# Substitutions in a minibinder against a Lachnospiraceae phage integrase family protein

Target, a phage integrase family protein from Lachnospiraceae: MNKRTKALDEETYKWILSVMREGFTYHGVDYRANERIATVLILEYNLGLRVGDILNLTVDSFVKDCSRYRLDIYEQKMGKYRNFNVPDEVYQFIRDYAYEHNISPKSKLFLITERAVLKHLKVVCEFLKLTGIGSHSFRKVLINS

Starting binder: QKELKSLLKLAEKLVKQGASEDILKWLEKRLEKALKKSKKNNKEVDKYKKKFKKIMKEFKKKQ

Modelled complex:
């Protein structure tokens, strides 16, 4: 068991997102509400993709296949194309986000760096006195069969 | 109600860990939002208010 990578329980996940979405003051610095970074982590949590791959998503990455949606992506670190089913509610969440922010289907959903995401996550975790949490903590592990 | 229980649990943990005043102020603000959702001032709301006040007193004693 890797002591440095901590499993992220749902309650901790929700507190991190709440702090990000509401904003906070920490050591004299005001951190405004950050919906963009919170949304990136929501997608990582629900899709199991690396942050770098989440940051390359567009609405067109999601393809309708009969009555379901699939995510067709190129995983940059693995150098492979992947496709997998996406729950309808996750797809609707993405469509609503893109519509609200006037993002065209061919444009990246998030214009932000991986470094910025990780930096903000680090500050939120320090605020909450959480240790051992990194971006990988938000990815679901593979289900054993 | 479930949110109030989670708030108190987090506050107790953070006081024990020596958390900064910043997070406790954040939690207090969050508690007030949760209490506004409850339009009724019932016994359960009062219970959670009392518990949070005790947690804040404990924090101030450790300062």
């Amino acid at each position: 068991m890797n002591k440095r990578t901590k499993a992220l329980d749902e309650e901790t996940y929700k507190w991190i997102l709440s702090v990000m979405r509401e904003g906070f003051t920490y050591h004299g610095v005001d951190y405004r509400a950050n919906e963009r970074i919170a949304t990136v982590l929501i997608l990582e949590y629900n899709l199991g993709l690396r942050v770098g791959d989440i940051l390359n998503l567009t609405v067109d990455s999601f393809v309708k296949d009969c009555s379901r949606y699939r995510l067709d992506i190129y995983e940059q670190k693995m150098g492979k194309y992947r496709n997998f089913n996406v729950p309808d509610e996750v797809y609707q969440f993405i469509r609503d986000y893109a519509y609200e922010h006037n993002i065209s289907p061919k444009s990246k959903l998030f214009l932000i760096t991986e470094r910025a995401v990780l930096k903000h996550l680090k500050v939120v975790c320090e605020f909450l006195k959480l240790t051992g949490i990194g971006s990988h903590s938000f990815r679901k592990v593979l289900i054993n069969s | 109600q479930k949110e109030l229980k989670s708030l108190l649990k987090l506050a107790e943990k953070l006081v024990k860990q020596g958390a900064s005043e910043d997070i406790l102020k954040w939690l207090e603000k969050r508690l007030e939002k949760a209490l506004k959702k409850s339009k009724k001032n019932n016994k359960e709301v009062d219970k959670y208010k009392k518990k949070f006040k005790k947690i804040m007193k404990e924090f101030k004693k450790k300062q």

All structures and effects on binding described here came from computer prediction, and none was measured.

## Step 1: I23L

The predicted effect of I23L on binding was negative. In the binder's second helix, Leu23 touched target Phe127 and Leu128 as Ile23 had, but binder Gln17 lost contact with target Lys129. Isoleucine's branching near the backbone may have fitted better. The starting design remained the template for further substitutions.

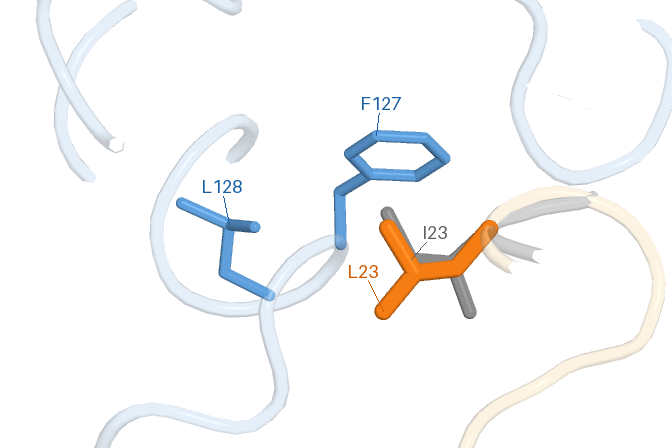
I23L beside target Phe127 and Leu128, with the old side chain gray, the new one orange and target residues blue. Dashes in these pictures mark polar contacts in a single prediction; a bond that most other predictions lack is treated as absent in the text.

## Step 2: Q17E+W26F+R30V

The Q17E+W26F+R30V variant was predicted to bind far less tightly than the template, and could not be placed reliably. Binder Trp26 had rested against target Trp15, Ser18, Val19, Glu22, Phe24 and Phe127 and hydrogen-bonded to the Gly23 backbone. Phenylalanine is smaller and lacks that ring donor, while valine cannot reproduce binder Arg30's salt bridge to target Glu22. These losses, or the change at binder Gln17, could have been responsible.

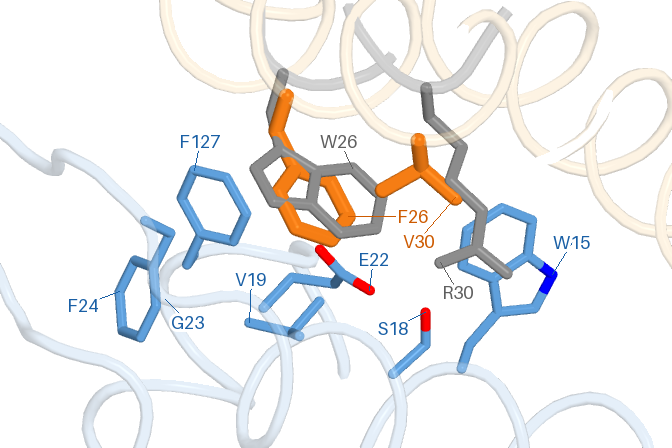
W26F and R30V with target Trp15, Val19, Glu22, Gly23, Phe24 and Phe127.

## Step 3: S6A+L7E+K33R

Computed against the template, S6A+L7E+K33R came out negative for binding, with an uncertain pose. Binder Ser6 and Lys33 had only grazed the target, whereas Leu7, in the first helix, had leaned on target Trp15. Replacing that hydrophobic contact with a charge was a plausible but untested cause.

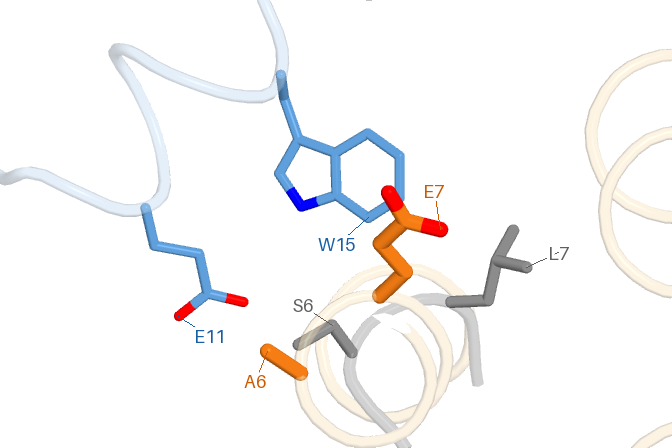
S6A and L7E, overlaid on the template's pose, near target Glu11 and Trp15.

## Step 4: K9E+L14I+Q17F

The binder with K9E+L14I+Q17F was expected to bind far less avidly than the template, and no dependable complex emerged. Binder Leu14 and Gln17 had both contacted target Lys129, and their replacements may have fitted it poorly. K9E also put a negative charge near target Glu11, inviting repulsion.

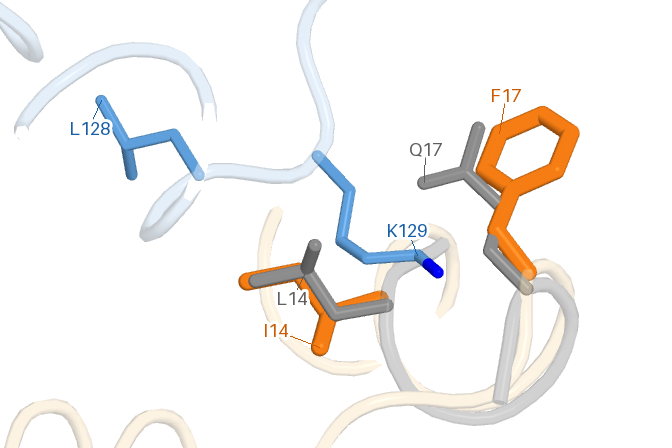
Q17F and L14I, overlaid on the template's pose, near target Leu128 and Lys129.

## Step 5: L7V+L14Q+D22M

L7V+L14Q+D22M had a strongly negative predicted effect, leaving the binding mode unresolved. The substitutions shortened the side chain against target Trp15, made the one against Lys129 polar, and removed the carboxylate of binder Asp22, which had hydrogen-bonded to the target's His27 backbone. Their contributions could not be separated.

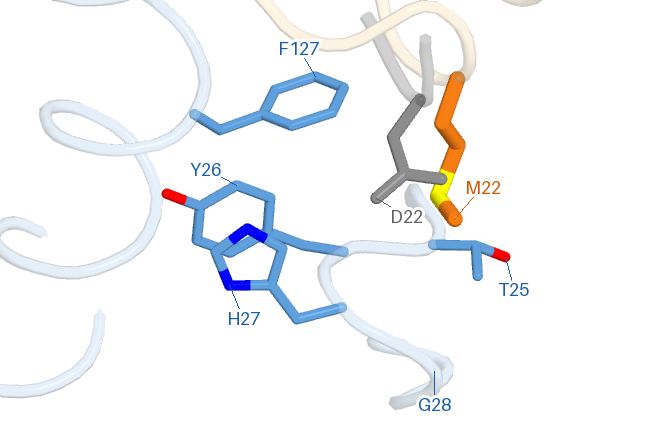
D22M, overlaid on the template's pose, near target Thr25, Tyr26 and His27.

## Step 6: K13H

The modelled K13H complex was tighter than the template's. Binder Lys13, in the first helix, had made no lasting contact. His13 lay against target Trp15 and hydrogen-bonded to the backbone of Leu128 and Lys129, suggesting that this site suited a compact ring with polar nitrogens.

Neighboring contacts shifted too. Binder Leu7 and Trp26 left target Trp15, while the backbone of binder Ser6 hydrogen-bonded to it. Binder Lys9 reached target Glu11, and binder Leu10 reached target Leu128. This variant became the template.

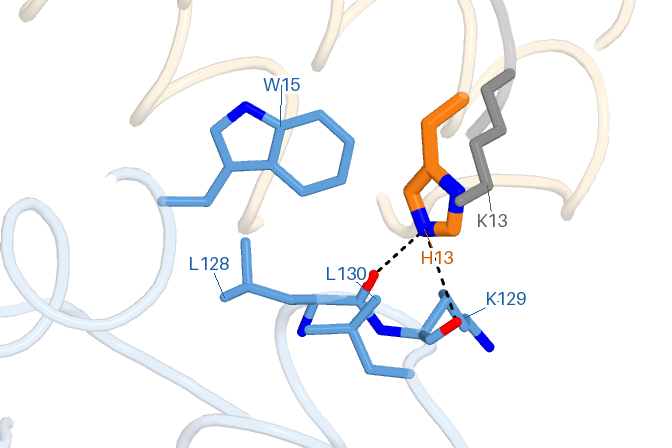
K13H with target Trp15, Leu128 and Lys129.

## Step 7: D22E

In the computed comparison, D22E was roughly flat for binding. Binder Asp22 had touched target Thr25 and hydrogen-bonded to the His27 backbone. The longer glutamate kept both interactions and reached target Tyr26 and the Gly28 backbone, perhaps at a cost in flexibility. The template kept Asp22.

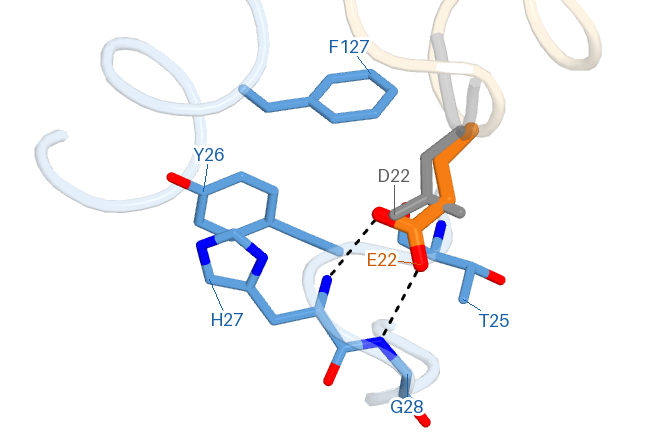
D22E with target Thr25, Tyr26, His27 and Gly28.

## Step 8: Q17I+D22T+W26E

With Q17I+D22T+W26E, the binder was expected to hold the target far less avidly, and its placement was unreliable. W26E exchanged a broad aromatic ring for an acid facing target Val19, Phe24, Phe127 and the like-charged Glu22. That seemed the likeliest cause, although the side chains facing target Lys129 and His27 changed as well.

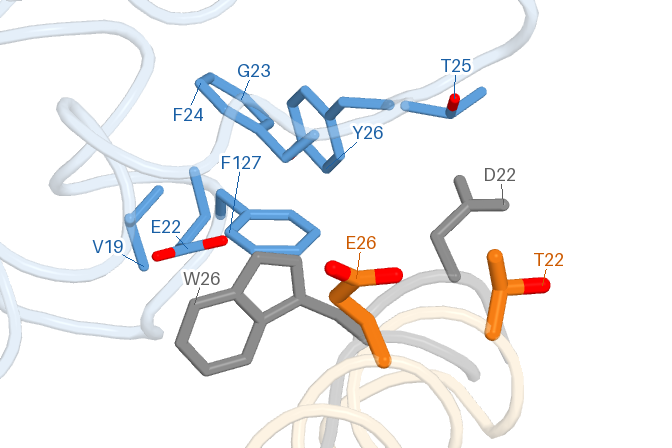
W26E and D22T, overlaid on the template's pose, near target Val19, Glu22, Phe24, Thr25 and Phe127.

## Step 9: A19G

The predicted effect of A19G was neutral. Binder Ala19, in the loop after the first helix, had no persistent contact in this template, and glycine only brushed target Lys129. The methyl group apparently mattered little, and the template was unchanged.

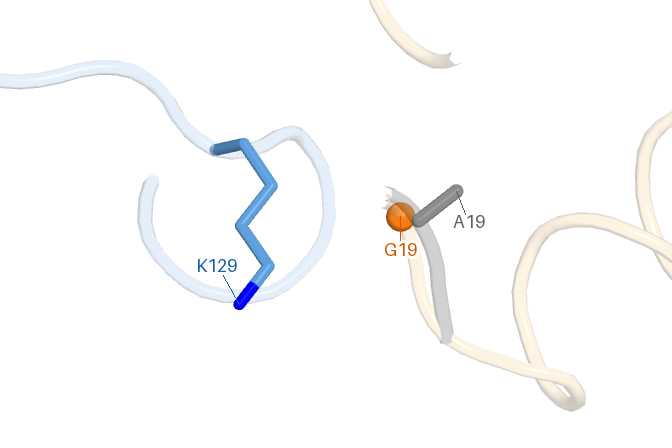
A19G near target Lys129.

## Step 10: L10V+L14P+G18Q

The L10V+L14P+G18Q complex was predicted to be much weaker, with no trustworthy pose. Valine shortened binder Leu10, which had contacted target Trp15 and Leu128. Proline, a helix breaker, replaced binder Leu14 beside target Lys129, and the binder's loop lost a flexible glycine. Both packing and folding may have suffered.

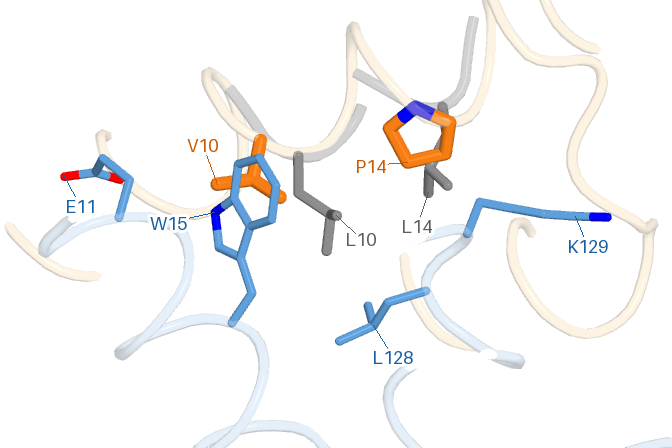
L10V and L14P, overlaid on the template's pose, near target Trp15, Leu128 and Lys129.

## Step 11: L10M+Q17N+R30K

Computed binding for L10M+Q17N+R30K was about level with the template. Binder Met10 preserved the contacts with target Trp15 and Leu128, and binder Lys30 preserved the salt bridge to target Glu22. The shorter Asn17 hardly reached target Lys129, while binder Leu14 gained contact with target Leu128. These conservative substitutions were tolerated together but not carried forward.

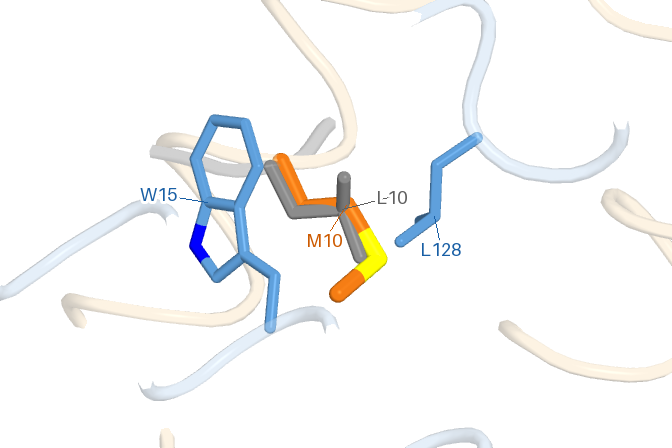
L10M with target Trp15 and Leu128.

## Step 12: D22Y+R30Q+K33L

The D22Y+R30Q+K33L binder was expected to bind far less avidly, and modelling gave no convincing arrangement. In this template, binder Arg30 and Lys33 both formed salt bridges with target Glu22, and both charges were removed. A bulky tyrosine also replaced the acid bonded to the target's His27 backbone. Either change could have explained the decline.

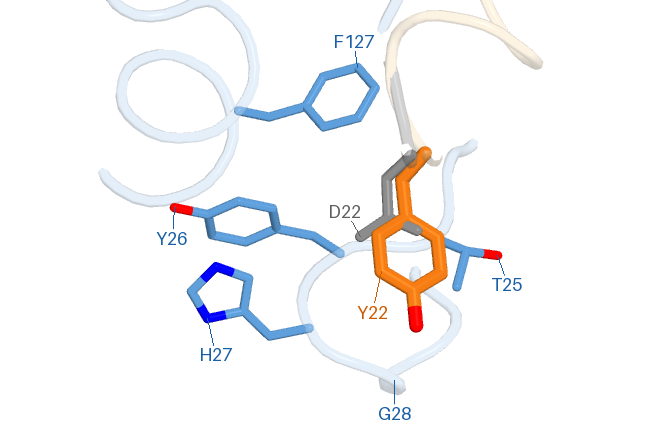
D22Y, overlaid on the template's pose, near target Thr25, Tyr26 and His27.

## Step 13: K9S+Q17K+R30N

K9S+Q17K+R30N had a positive predicted effect on binding. Binder Lys9 had touched target Glu11, whereas Ser9 hydrogen-bonded to target Trp15. Binder Ser6 lost its hydrogen bonds to both residues. Binder Lys17 maintained the contact with target Lys129, and binder Asn30 still touched target Glu22 without a salt bridge.

That bridge therefore appeared dispensable here, possibly because binder Lys33 remained. No single substitution could be credited, and all three entered the template.

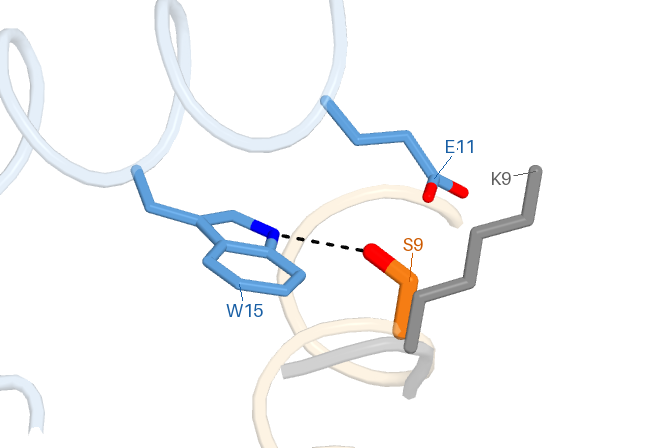
K9S with target Glu11 and Trp15.

## Step 14: L10A

The L10A complex was predicted to be far weaker than the template's and lacked a reliable pose. Binder Leu10 had bridged target Trp15 and Leu128, and alanine's methyl group was probably too small to do so. Together with the earlier tolerance of methionine, this single substitution pointed to a need for a large hydrophobic side chain.

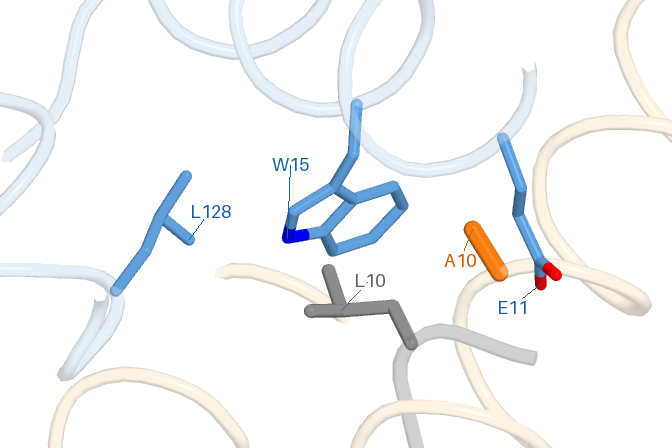
L10A, overlaid on the template's pose, near target Glu11, Trp15 and Leu128.

## Step 15: K2E+S6M+K43P

The computed outcome of K2E+S6M+K43P was positive for binding. Binder Ser6 had contributed a backbone hydrogen bond to target Trp15, while the longer, nonpolar Met6 lay across target Lys14, Trp15 and Ser18. Binder Glu2 just reached target Lys14, and position 43, in the third helix, stayed clear of the target. Binder His13 lost its bond to the target's Lys129 backbone.

Methionine's added packing was the most plausible source of the gain, though it was not tested alone. This variant became the template.

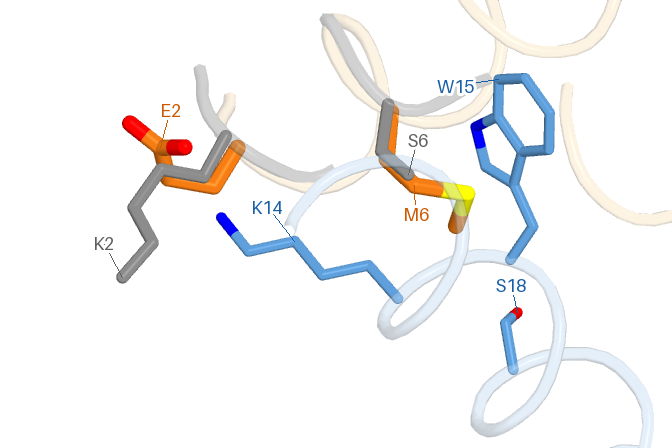
S6M and K2E with target Lys14, Trp15 and Ser18.

## Step 16: E3R+D22E+K62A

The binder with E3R+D22E+K62A was expected to bind about as avidly as the template. Unlike binder Glu3, Arg3 reached the target, hydrogen-bonding to Ser18 and forming a salt bridge with Glu22. D22E again added contacts with target Tyr26 and Gly28, and binder position 62 remained outside the interface. The contacts did not explain the lack of improvement, and the template was kept.

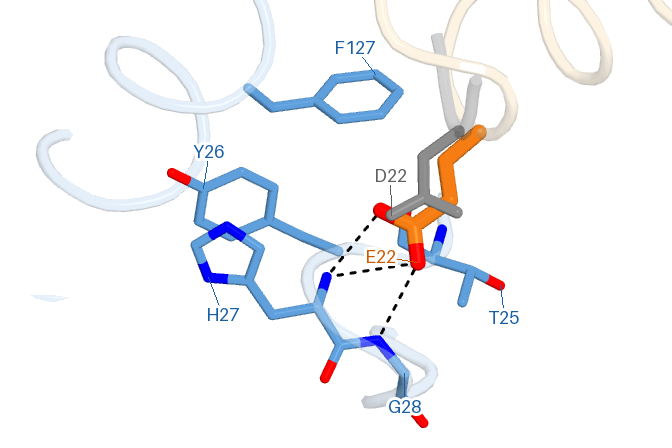
D22E with target Thr25, Tyr26, His27 and Gly28.

## The resulting binder

The best design came from step 15 and carried K2E+S6M+K9S+K13H+Q17K+R30N+K43P. Its interface was confidently modelled, and it was predicted to bind far better than the starting design.

Final binder: QEELKMLLSLAEHLVKKGASEDILKWLEKNLEKALKKSKKNNPEVDKYKKKFKKIMKEFKKKQ

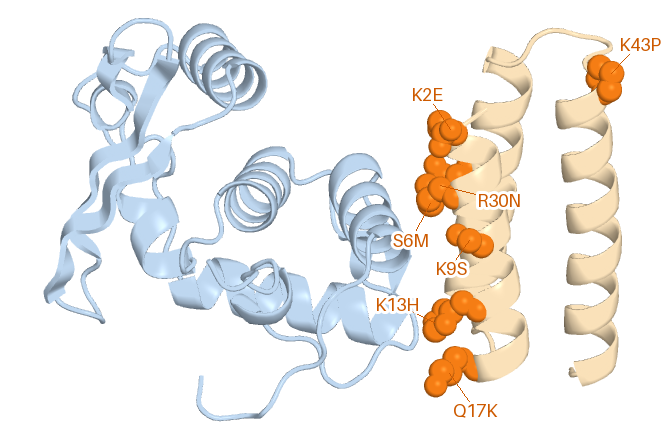
The final complex, with the target pale blue, the binder pale orange and side chains that differ from the start as orange spheres.

## What the predictions favored

The predictions favored surrounding target Trp15 with the binder's first helix. A large hydrophobic residue at position 10 and histidine at 13, both also reaching target Leu128, had the clearest support. Methionine at 6 and serine at 9 joined them in improved combinations, while binder Leu14 and Lys17 lay against target Lys129.

On the binder's second helix, isoleucine at 23 was preferred to leucine against target Phe127 and Leu128. Binder Trp26 covered the patch around target Val19, Phe24 and Phe127, though it was never varied alone. Either acid at binder position 22 suited the target's His27 backbone, and binder Lys33 paired with target Glu22.

The predictions argued most directly against truncating binder Leu10. Combinations that replaced binder Leu14 or Trp26, or removed the acid at 22, also fared poorly, and extra peripheral polar contacts brought no clear gain.